# Designing an antibody Fv against a Streptomyces Mrr domain protein

The target is a restriction endonuclease type IV Mrr domain-containing protein from Streptomyces, possibly one domain of it.

Target sequence: MRARGGVIENPASSSKTMNALLRREGCTNVTVQGGHGDRGIDVSGLTSDGRRLVVQCKRFAPYLNITSPDMQKFVGAAKVLHSAEVALFVATCPFTSEALHIAAETGITVVHRGLLEQWSAGEPLEVLQ

Starting Fv, numbered sequentially along each chain: VH: QVQLQESGPGLVKPSETLSLTCTVSGFSIKNYNWHWVRQAPGKGLEWLGVINMLEDTYYNTPFTSRLTISVDTSKNQFSLKLSSVTAADTAVYYCAREDDNVLLHWGQGTLVTVSS VL: EIVLTQSPDFQSVTPKEKVTITCRASQSVGSRLHWYQQKPDQSPKLLIKHASTLESGIPSRFSGSGSGTDFTLTINSLEAEDAATYYCQQNGGTSPTFGQGTKLEIK

Folding the sequences together gives this model.
């Protein structure tokens, strides 16, 4: 998120940024969830070709990592509760190798700092195409 | 297994820079987050800062102007420099490896005394 | 800054007794609260992570509970080797902070 001129410390600000990026990619019905209860996602919508989309944004301080428990929680929310066909996990703090492994095995797209910088700069995010 | 060992001068003069190195064995330093914590004699633990796997640094607020943490991957080491020290900086300094967002492995600690 | 206040500061305990140490956070830290043991002249040792998860290799007589602002470390049946200072630590705020410590001694 530093590539977007700010620190990722505010989930609402990050969700607004995700809304803008998703709409730029042609996503529709983009809804910011507010992050309460057992919903487990921050943003939902439809890709331009009609696939169900969910996004989790984590705004951890740089001294924290996205861990396997964090990823497992999102897998449950995305695949079981929301039946998502496209699921994005967005964070600029590091991901552990175990978290990345879980994402790969379960079909979660990790939007790490480098990819987010490219996406924010205008490069399309391939999974949304 | 993962072993961490702090090294550096045990005595530093006031106004000078405290410089410590943590040597890591058992794992590649570039795969983890690395922290510095200190403990003044008879006092509690104080977190100083971190260098993460992306080499981003984050420092505890009182230290942002004086603290530098860096990594040397070729030597499998990370380091601390604390400038403009006073007697209040006298402490045992620990390096630590983060695992599962907690400080799991700690060095043995090294006492640094700030005195004329 | 999130201040962690432990209670008691000091306790003298008989072996086999149940010991309870509390940690109160000035703001909610969710489950980002961890417990360390430190014996004299030794480095801190992780006991409990994420409020209630026992670290591998730690005896089952140790347990943790709580969330938000109120947390408890319990030693179900104290052993002589448990004489140490215990610290809670949070990483749910701007910077990690530690409690002031609780010293346990054996009667």
């Amino acid at each position: 998120m530093r590539a977007r001129g700010g620190v990722i410390e505010n989930p609402a600000s990050s969700s607004k940024t995700m809304n803008a990026l998703l709409r730029r990619e042609g996503c529709t019905n983009v809804t910011v969830q507010g992050g309460h209860g057992d919903r487990g996602i921050d943003v939902s919508g439809l890709t331009s070709d009609g696939r169900r989309l969910v996004v989790q944004c984590k705004r951890f301080a740089p001294y924290l990592n996205i861990t396997s428990p964090d990823m497992q929680k999102f897998v449950g929310a995305a695949k079981v509760l929301h039946s998502a066909e496209v699921a994005l996990f967005v964070a600029t703090c590091p991901f552990t190798s175990e978290a990345l492994h879980i994402a790969a095995e379960t079909g979660i797209t990790v939007v790490h700092r480098g990819l987010l910088e490219q996406w924010s700069a205008g490069e399309p995010l391939e999974v949304l195409q | 297994q993962v072993q961490l060992q702090e090294s550096g001068p045990g005595l530093v003069k006031p106004s000078e820079t405290l410089s410590l190195t943590c040597t890591v064995s058992g794992f590649s330093i570039k795969n983890y987050n690395w922290h510095w914590v200190r403990q003044a004699p008879g006092k509690g633990l104080e977190w100083l800062g971190v260098i993460n796997m992306l080499e981003d640094t984050y420092y505890n607020t009182p230290f942002t102007s004086r603290l530098t943490i860096s990594v040397d991957t070729s030597k499998n080491q990370f380091s601390l420099k604390l400038s403009s020290v006073t007697a209040a900086d006298t402490a045992v300094y620990y390096c630590a490896r983060e695992d599962d967002n907690v400080l799991l492995h700690w060095g043995q600690g090294t006492l640094v005394t700030v005195s004329s | 800054e999130i201040v962690l206040t432990q209670s008691p500061d000091f306790q003298s305990v008989t072996p086999k007794e149940k010991v309870t140490i509390t940690c109160r956070a000035s703001q909610s830290v969710g489950s980002r609260l961890h417990w360390y043991q430190q014996k004299p002249d030794q480095s801190p040792k992780l006991l409990i992570k994420h409020a209630s998860t026992l670290e591998s290799g730690i005896p089952s007589r140790f347990s943790g509970s709580g969330s938000g602002t109120d947390f408890t470390l319990t030693i179900n049946s104290l052993e002589a080797e448990d004489a140490a200072t215990y610290y809670c630590q949070q990483n749910g705020g701007t910077s990690p902070t530690f409690g002031q410590g609780t010293k346990l001694e054996i009667k």

All structures and binding outcomes here are computed, and none has been tested by experiment.

1. Problem: What does light-chain T94E, in CDR-L3, do to binding? Solution: It is predicted to be neutral, so the starting design remains the parent sequence. Threonine and glutamate both only graze target Tyr63, which suggests that little depends on this side chain.

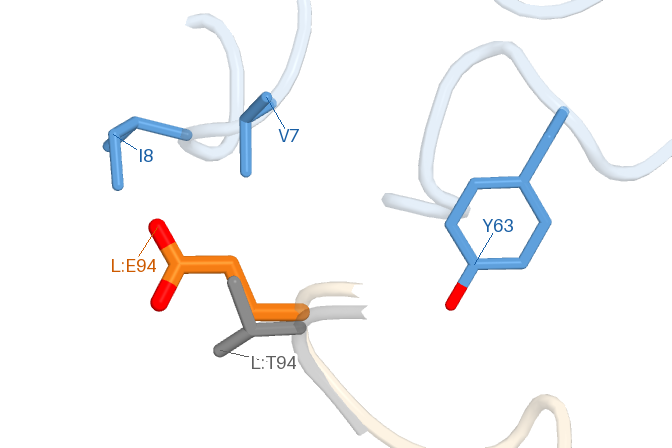
Light-chain T94E near target Val7, Ile8 and Tyr63, with the old side chain gray, the new one orange and target residues blue. Only one of the repeated predictions is pictured each time, with dashes for its possible hydrogen bonds; the text counts only contacts that most of the models share.

2. Problem: How does light-chain R32A, in CDR-L1, fare? Solution: Computed binding goes down, and the parent sequence stays. Arginine rests against target Leu64, whereas the alanine candidate cannot be placed reliably. A methyl group is probably too short to replace that contact.

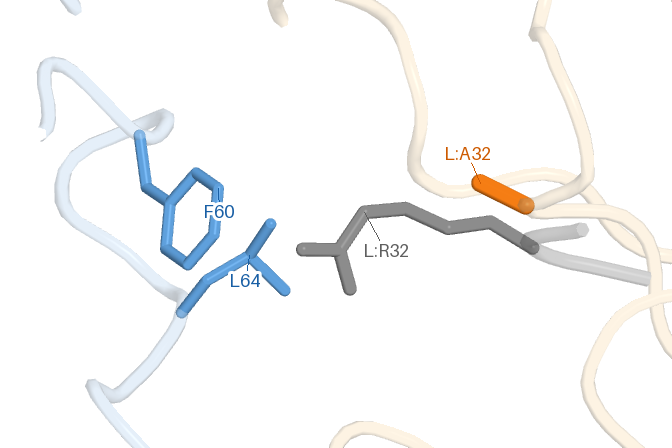
Light-chain R32A beside target Phe60 and Leu64.

3. Problem: What follows from heavy-chain H35L, in CDR-H1? Solution: Predicted binding is essentially unchanged, and the substitution is not kept. Histidine brushes target Tyr63 and leucine makes no lasting contact, so that light touch seems dispensable.

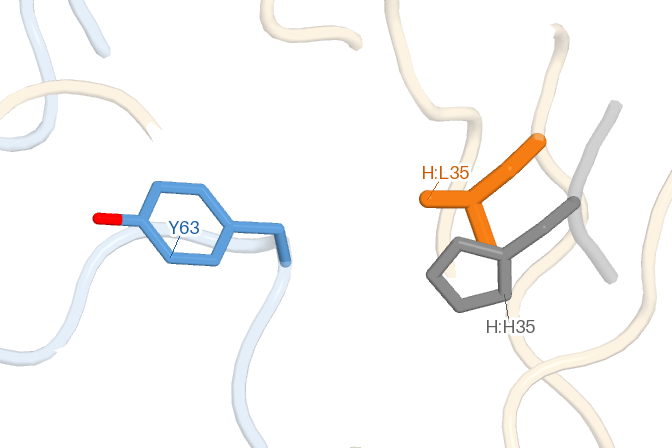
Heavy-chain H35L near target Tyr63.

4. Problem: What happens with heavy-chain N33Y/E98Y/D100L, spanning CDR-H1 and CDR-H3? Solution: The candidate underperforms in silico and is dropped. In the parent sequence, heavy-chain Asn33 hydrogen-bonds to target Asn65, while Glu98 skims target residues 63 to 65 and Asp100 skims target Thr67. Replacing the hydrogen-bonding amide may be the cost, but the new pose is uncertain and no substitution is isolated.

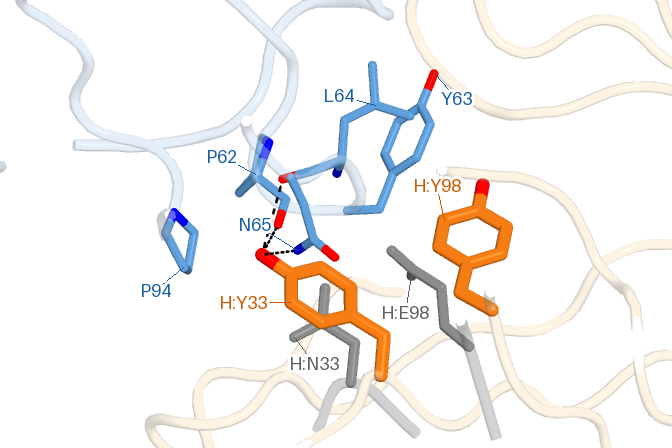
Heavy-chain N33Y/E98Y among target Pro62, Tyr63, Leu64, Asn65 and Pro94.

5. Problem: What do tryptophans do in heavy-chain N52W/D56W, in CDR-H2, together with light-chain R32W? Solution: Predicted binding is reduced, and none is retained. Heavy-chain Asn52 hydrogen-bonds to the backbone of target Pro62 and lies against Pro94, heavy-chain Asp56 forms a salt bridge with target Arg113, and light-chain Arg32 meets target Leu64. Bulky, uncharged rings may disturb any of these, though no dependable pose shows which.

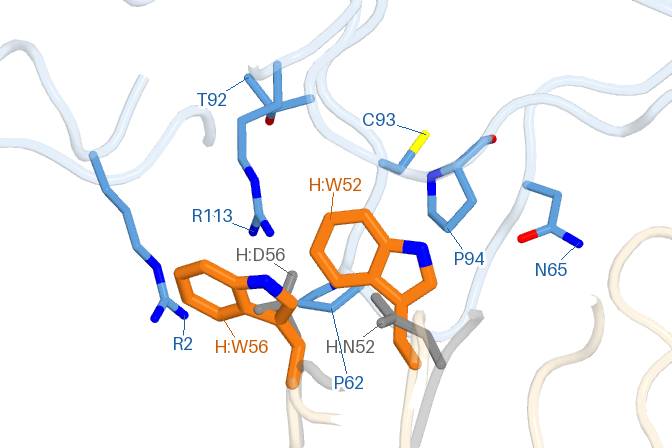
Heavy-chain N52W/D56W laid onto the earlier design's pose, near target Pro62, Asn65, Pro94 and Arg113.

6. Problem: How does heavy-chain V50I, in CDR-H2, compare? Solution: It is expected to be a weaker binder, so valine stays. Valine sits against target Tyr63. Isoleucine's extra carbon may crowd that ring, although the modeled arrangement is too uncertain to confirm it.

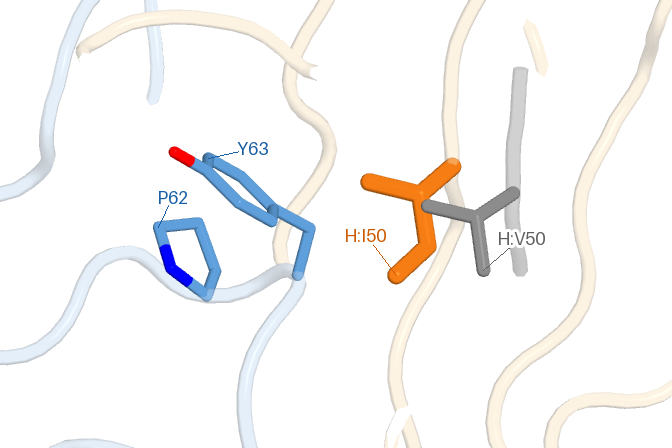
Heavy-chain V50I beside target Pro62 and Tyr63.

7. Problem: What comes of heavy-chain H35T/L54V, in CDR-H1 and CDR-H2, with light-chain N91E, in CDR-L3? Solution: The set is predicted to be deleterious and is left behind. Heavy-chain His35 hardly reaches the target, but Leu54 leans on target Pro94 and Arg113, and light-chain Asn91 lies against target Tyr63 and Leu64. Valine's shorter reach or a charge beside nonpolar surface could be responsible. With combined substitutions and no trustworthy pose, the cause stays open.

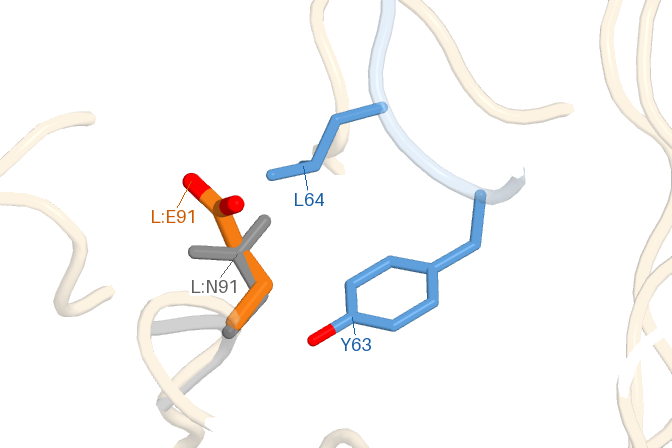
Light-chain N91E laid onto the earlier design's pose, beside target Tyr63 and Leu64.

8. Problem: What does light-chain R32W do alone? Solution: It underperforms the parent sequence in silico and is discarded. Arginine's contact with target Leu64 gives way to a poorly defined complex, suggesting that hydrophobic bulk is no substitute for it.

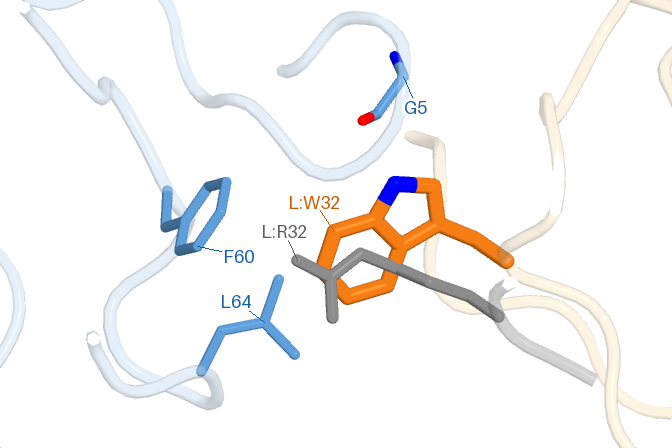
Light-chain R32W near target Gly5, Phe60 and Leu64.

9. Problem: How does a small amide fare, in light-chain R32N? Solution: Computed binding goes down, and arginine remains. Asparagine is polar but may lack the length to reach target Leu64 as arginine does. Its own placement is unresolved.

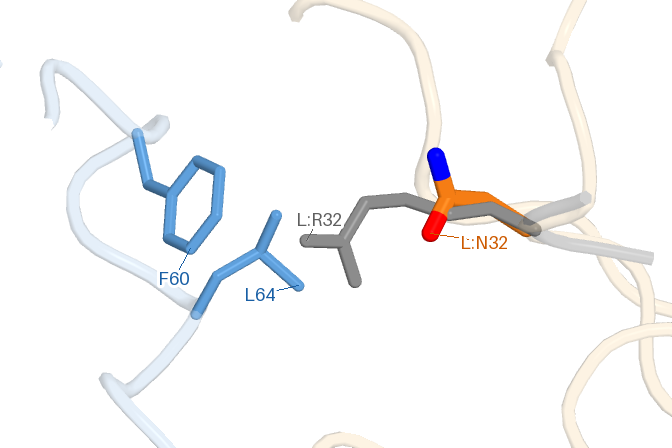
Light-chain R32N with target Phe60 and Leu64.

10. Problem: What is the effect of heavy-chain Y58I, in CDR-H2? Solution: Predicted binding is improved, and this candidate becomes the parent sequence. Both residues nestle against target Pro62 and Tyr63, so the contacts alone do not explain the gain. A compact aliphatic group may fit those two rings more closely.

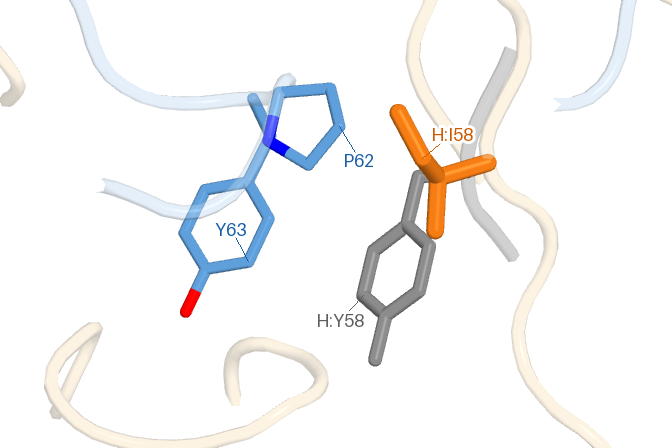
Heavy-chain Y58I beside target Pro62 and Tyr63.

11. Problem: What happens with light-chain R32K, which keeps the positive charge? Solution: The candidate is expected to be a far weaker binder and is set aside. Where arginine contacts target Leu64, lysine yields no reliable pose. Charge is apparently insufficient, and arginine's reach or flat guanidinium group may be what counts.

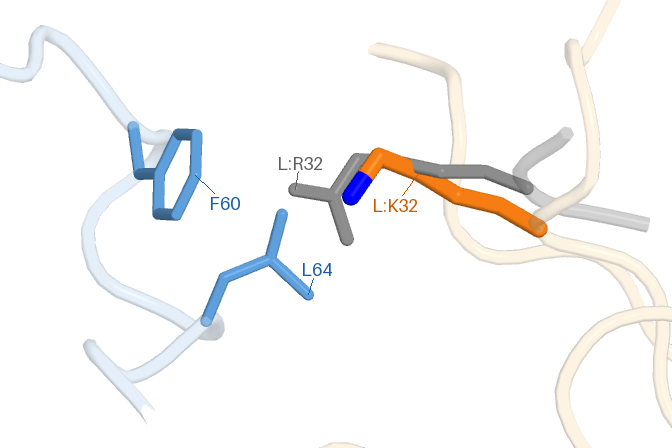
Light-chain R32K near target Phe60 and Leu64.

12. Problem: How does heavy-chain L54Y, in CDR-H2, perform? Solution: It is predicted to be beneficial and joins heavy-chain Ile58 in the parent sequence. Tyrosine keeps leucine's partners, target Pro94 and Arg113. Aromatic rings often stack well on proline and arginine, which plausibly explains the advantage.

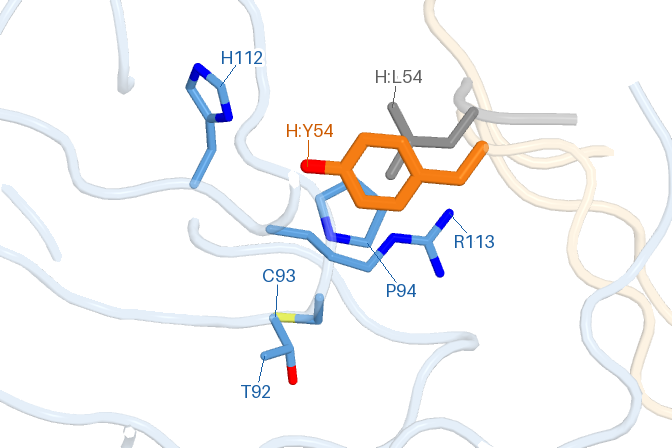
Heavy-chain L54Y among target Thr92, Cys93, Pro94, His112 and Arg113.

13. Problem: What results from heavy-chain E55R/E98V, in CDR-H2 and CDR-H3, with light-chain T94E? Solution: Computed binding goes up sharply, and all three enter the parent sequence. The contacts do not account for this. Heavy-chain Glu55 grazes target Met1 and heavy-chain Glu98 grazes target Tyr63 and Asn65, while neither replacement holds a steady contact. Light-chain Glu94 brushes target Tyr63, as threonine does, and also Val7. T94E alone is predicted to be neutral in the starting design, hinting that the heavy-chain pair matters, but no single substitution can be credited.

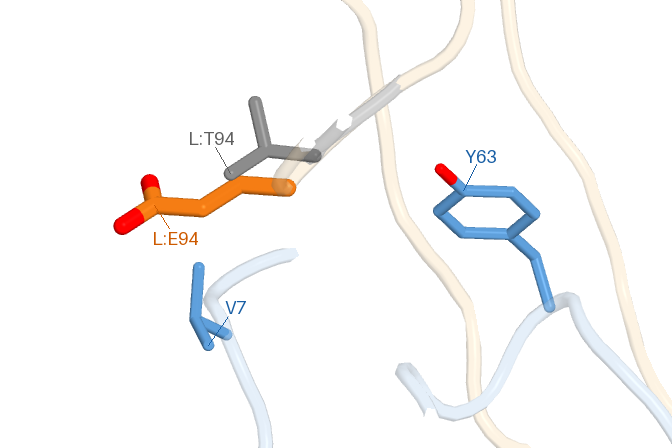
Light-chain T94E near target Val7 and Tyr63.

14. Problem: What does heavy-chain V50L do in CDR-H2? Solution: Predicted binding is reduced, so valine is kept. Leucine still lies against target Tyr63. Like isoleucine, it is one carbon larger than valine, which suggests that space here is tight.

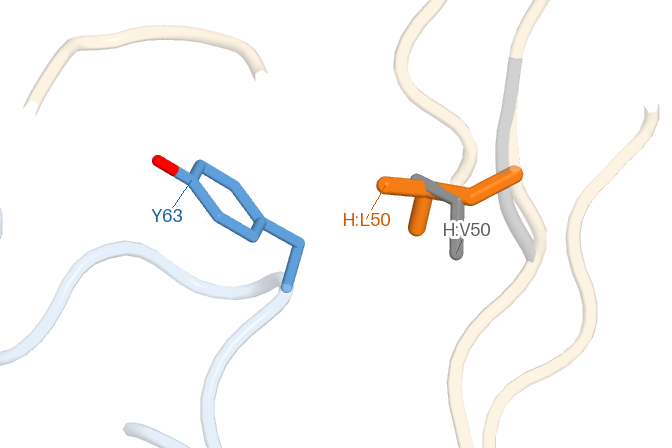
Heavy-chain V50L beside target Tyr63, with the old binder laid onto the new pose.

15. Problem: How does light-chain P96I, in CDR-L3, compare? Solution: Computed binding stays about level, and proline remains. Both side chains press against target Tyr63, so nonpolar surface may matter more than proline's ring.

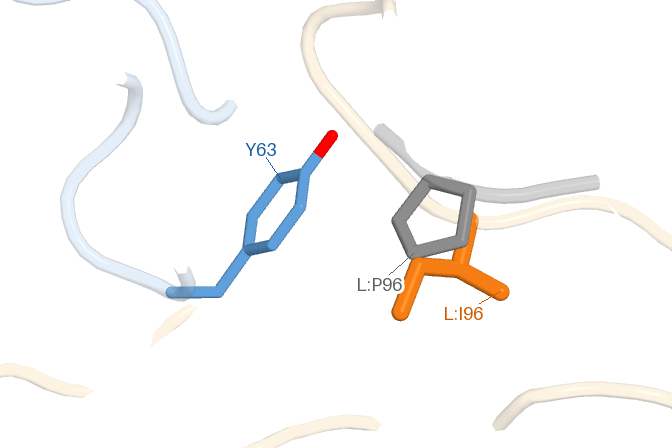
Light-chain P96I beside target Tyr63.

16. Problem: And light-chain P96T, at the same position? Solution: It underperforms in silico and is not adopted. Proline's packing against target Tyr63 dwindles to a glancing touch, perhaps because threonine offers less nonpolar surface. Two new contacts appear not to compensate: heavy-chain Asp56 meets target Pro62, and the backbone of light-chain Ser95 hydrogen-bonds to target Tyr63.

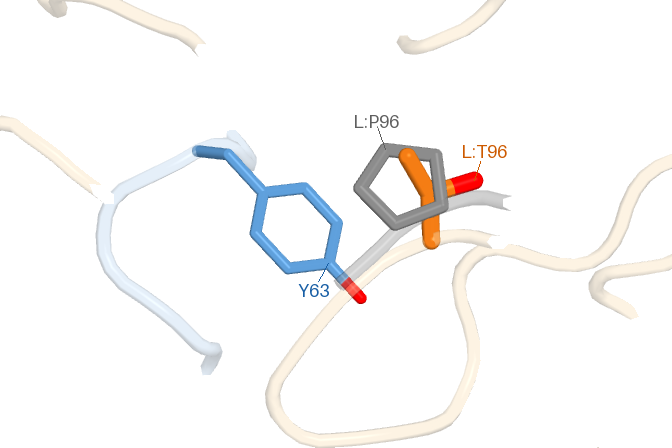
Light-chain P96T near target Tyr63.

17. Problem: What follows from light-chain G93D, in CDR-L3? Solution: It is predicted to be deleterious, and glycine stays. The backbone hydrogen bond to target Tyr63 survives, but light-chain Arg32 loses its contact with target Leu64. The new carboxylate may draw that arginine away.

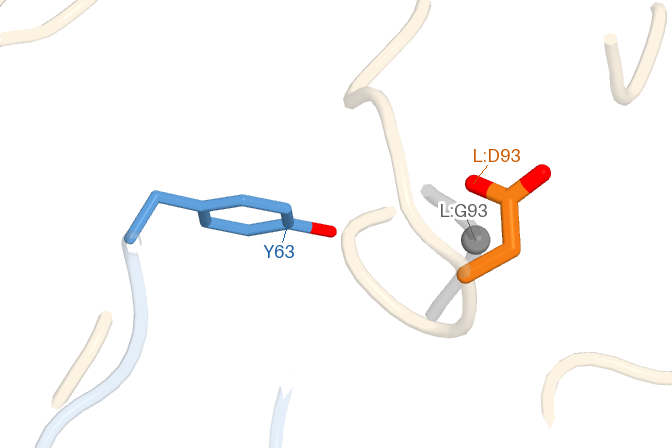
Light-chain G93D beside target Tyr63.

The best design overall is candidate 13, carrying heavy-chain L54Y/E55R/Y58I/E98V and light-chain T94E. It far outperforms the starting design in silico, and its interface is modeled with confidence.

Final sequence: VH: QVQLQESGPGLVKPSETLSLTCTVSGFSIKNYNWHWVRQAPGKGLEWLGVINMYRDTIYNTPFTSRLTISVDTSKNQFSLKLSSVTAADTAVYYCARVDDNVLLHWGQGTLVTVSS VL: EIVLTQSPDFQSVTPKEKVTITCRASQSVGSRLHWYQQKPDQSPKLLIKHASTLESGIPSRFSGSGSGTDFTLTINSLEAEDAATYYCQQNGGESPTFGQGTKLEIK

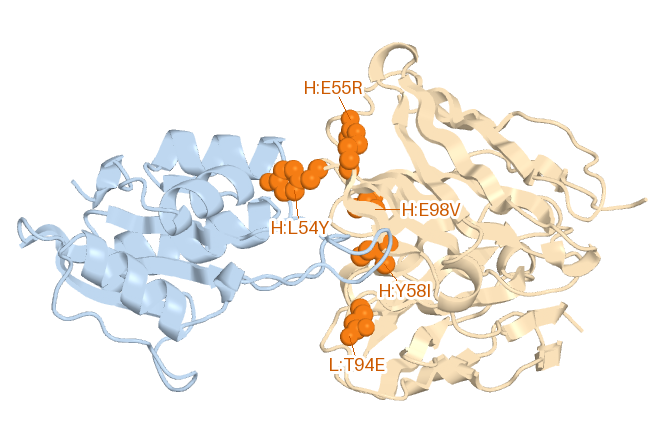
The whole final complex, with the target pale blue, the binder pale orange and side chains that differ from the start as orange spheres.

What, then, does this target want? The predictions favor a close fit around its loop from Pro62 to Asn65, especially Tyr63. That ring suits modest nonpolar side chains: heavy-chain Val50 and Ile58, and proline or isoleucine at light-chain 96. Heavy-chain Asn33, Asn52 and Asn101 hydrogen-bond to the loop, as do the backbones of light-chain Asn91 and Gly93, while light-chain Arg32 covers target Leu64. At target Pro94 and Arg113, the models favor aromatic heavy-chain Tyr54, with heavy-chain Met53 against the proline and Asp56 pairing with the arginine.

The predictions also favor heavy-chain E55R/E98V with light-chain T94E as a set, despite little direct contact. They argue against replacing light-chain Arg32, even with lysine, enlarging heavy-chain Val50, or placing threonine at light-chain 96 or aspartate at light-chain 93. Large aromatics in place of the polar contact residues also look unfavorable, though that evidence comes only from combined substitutions.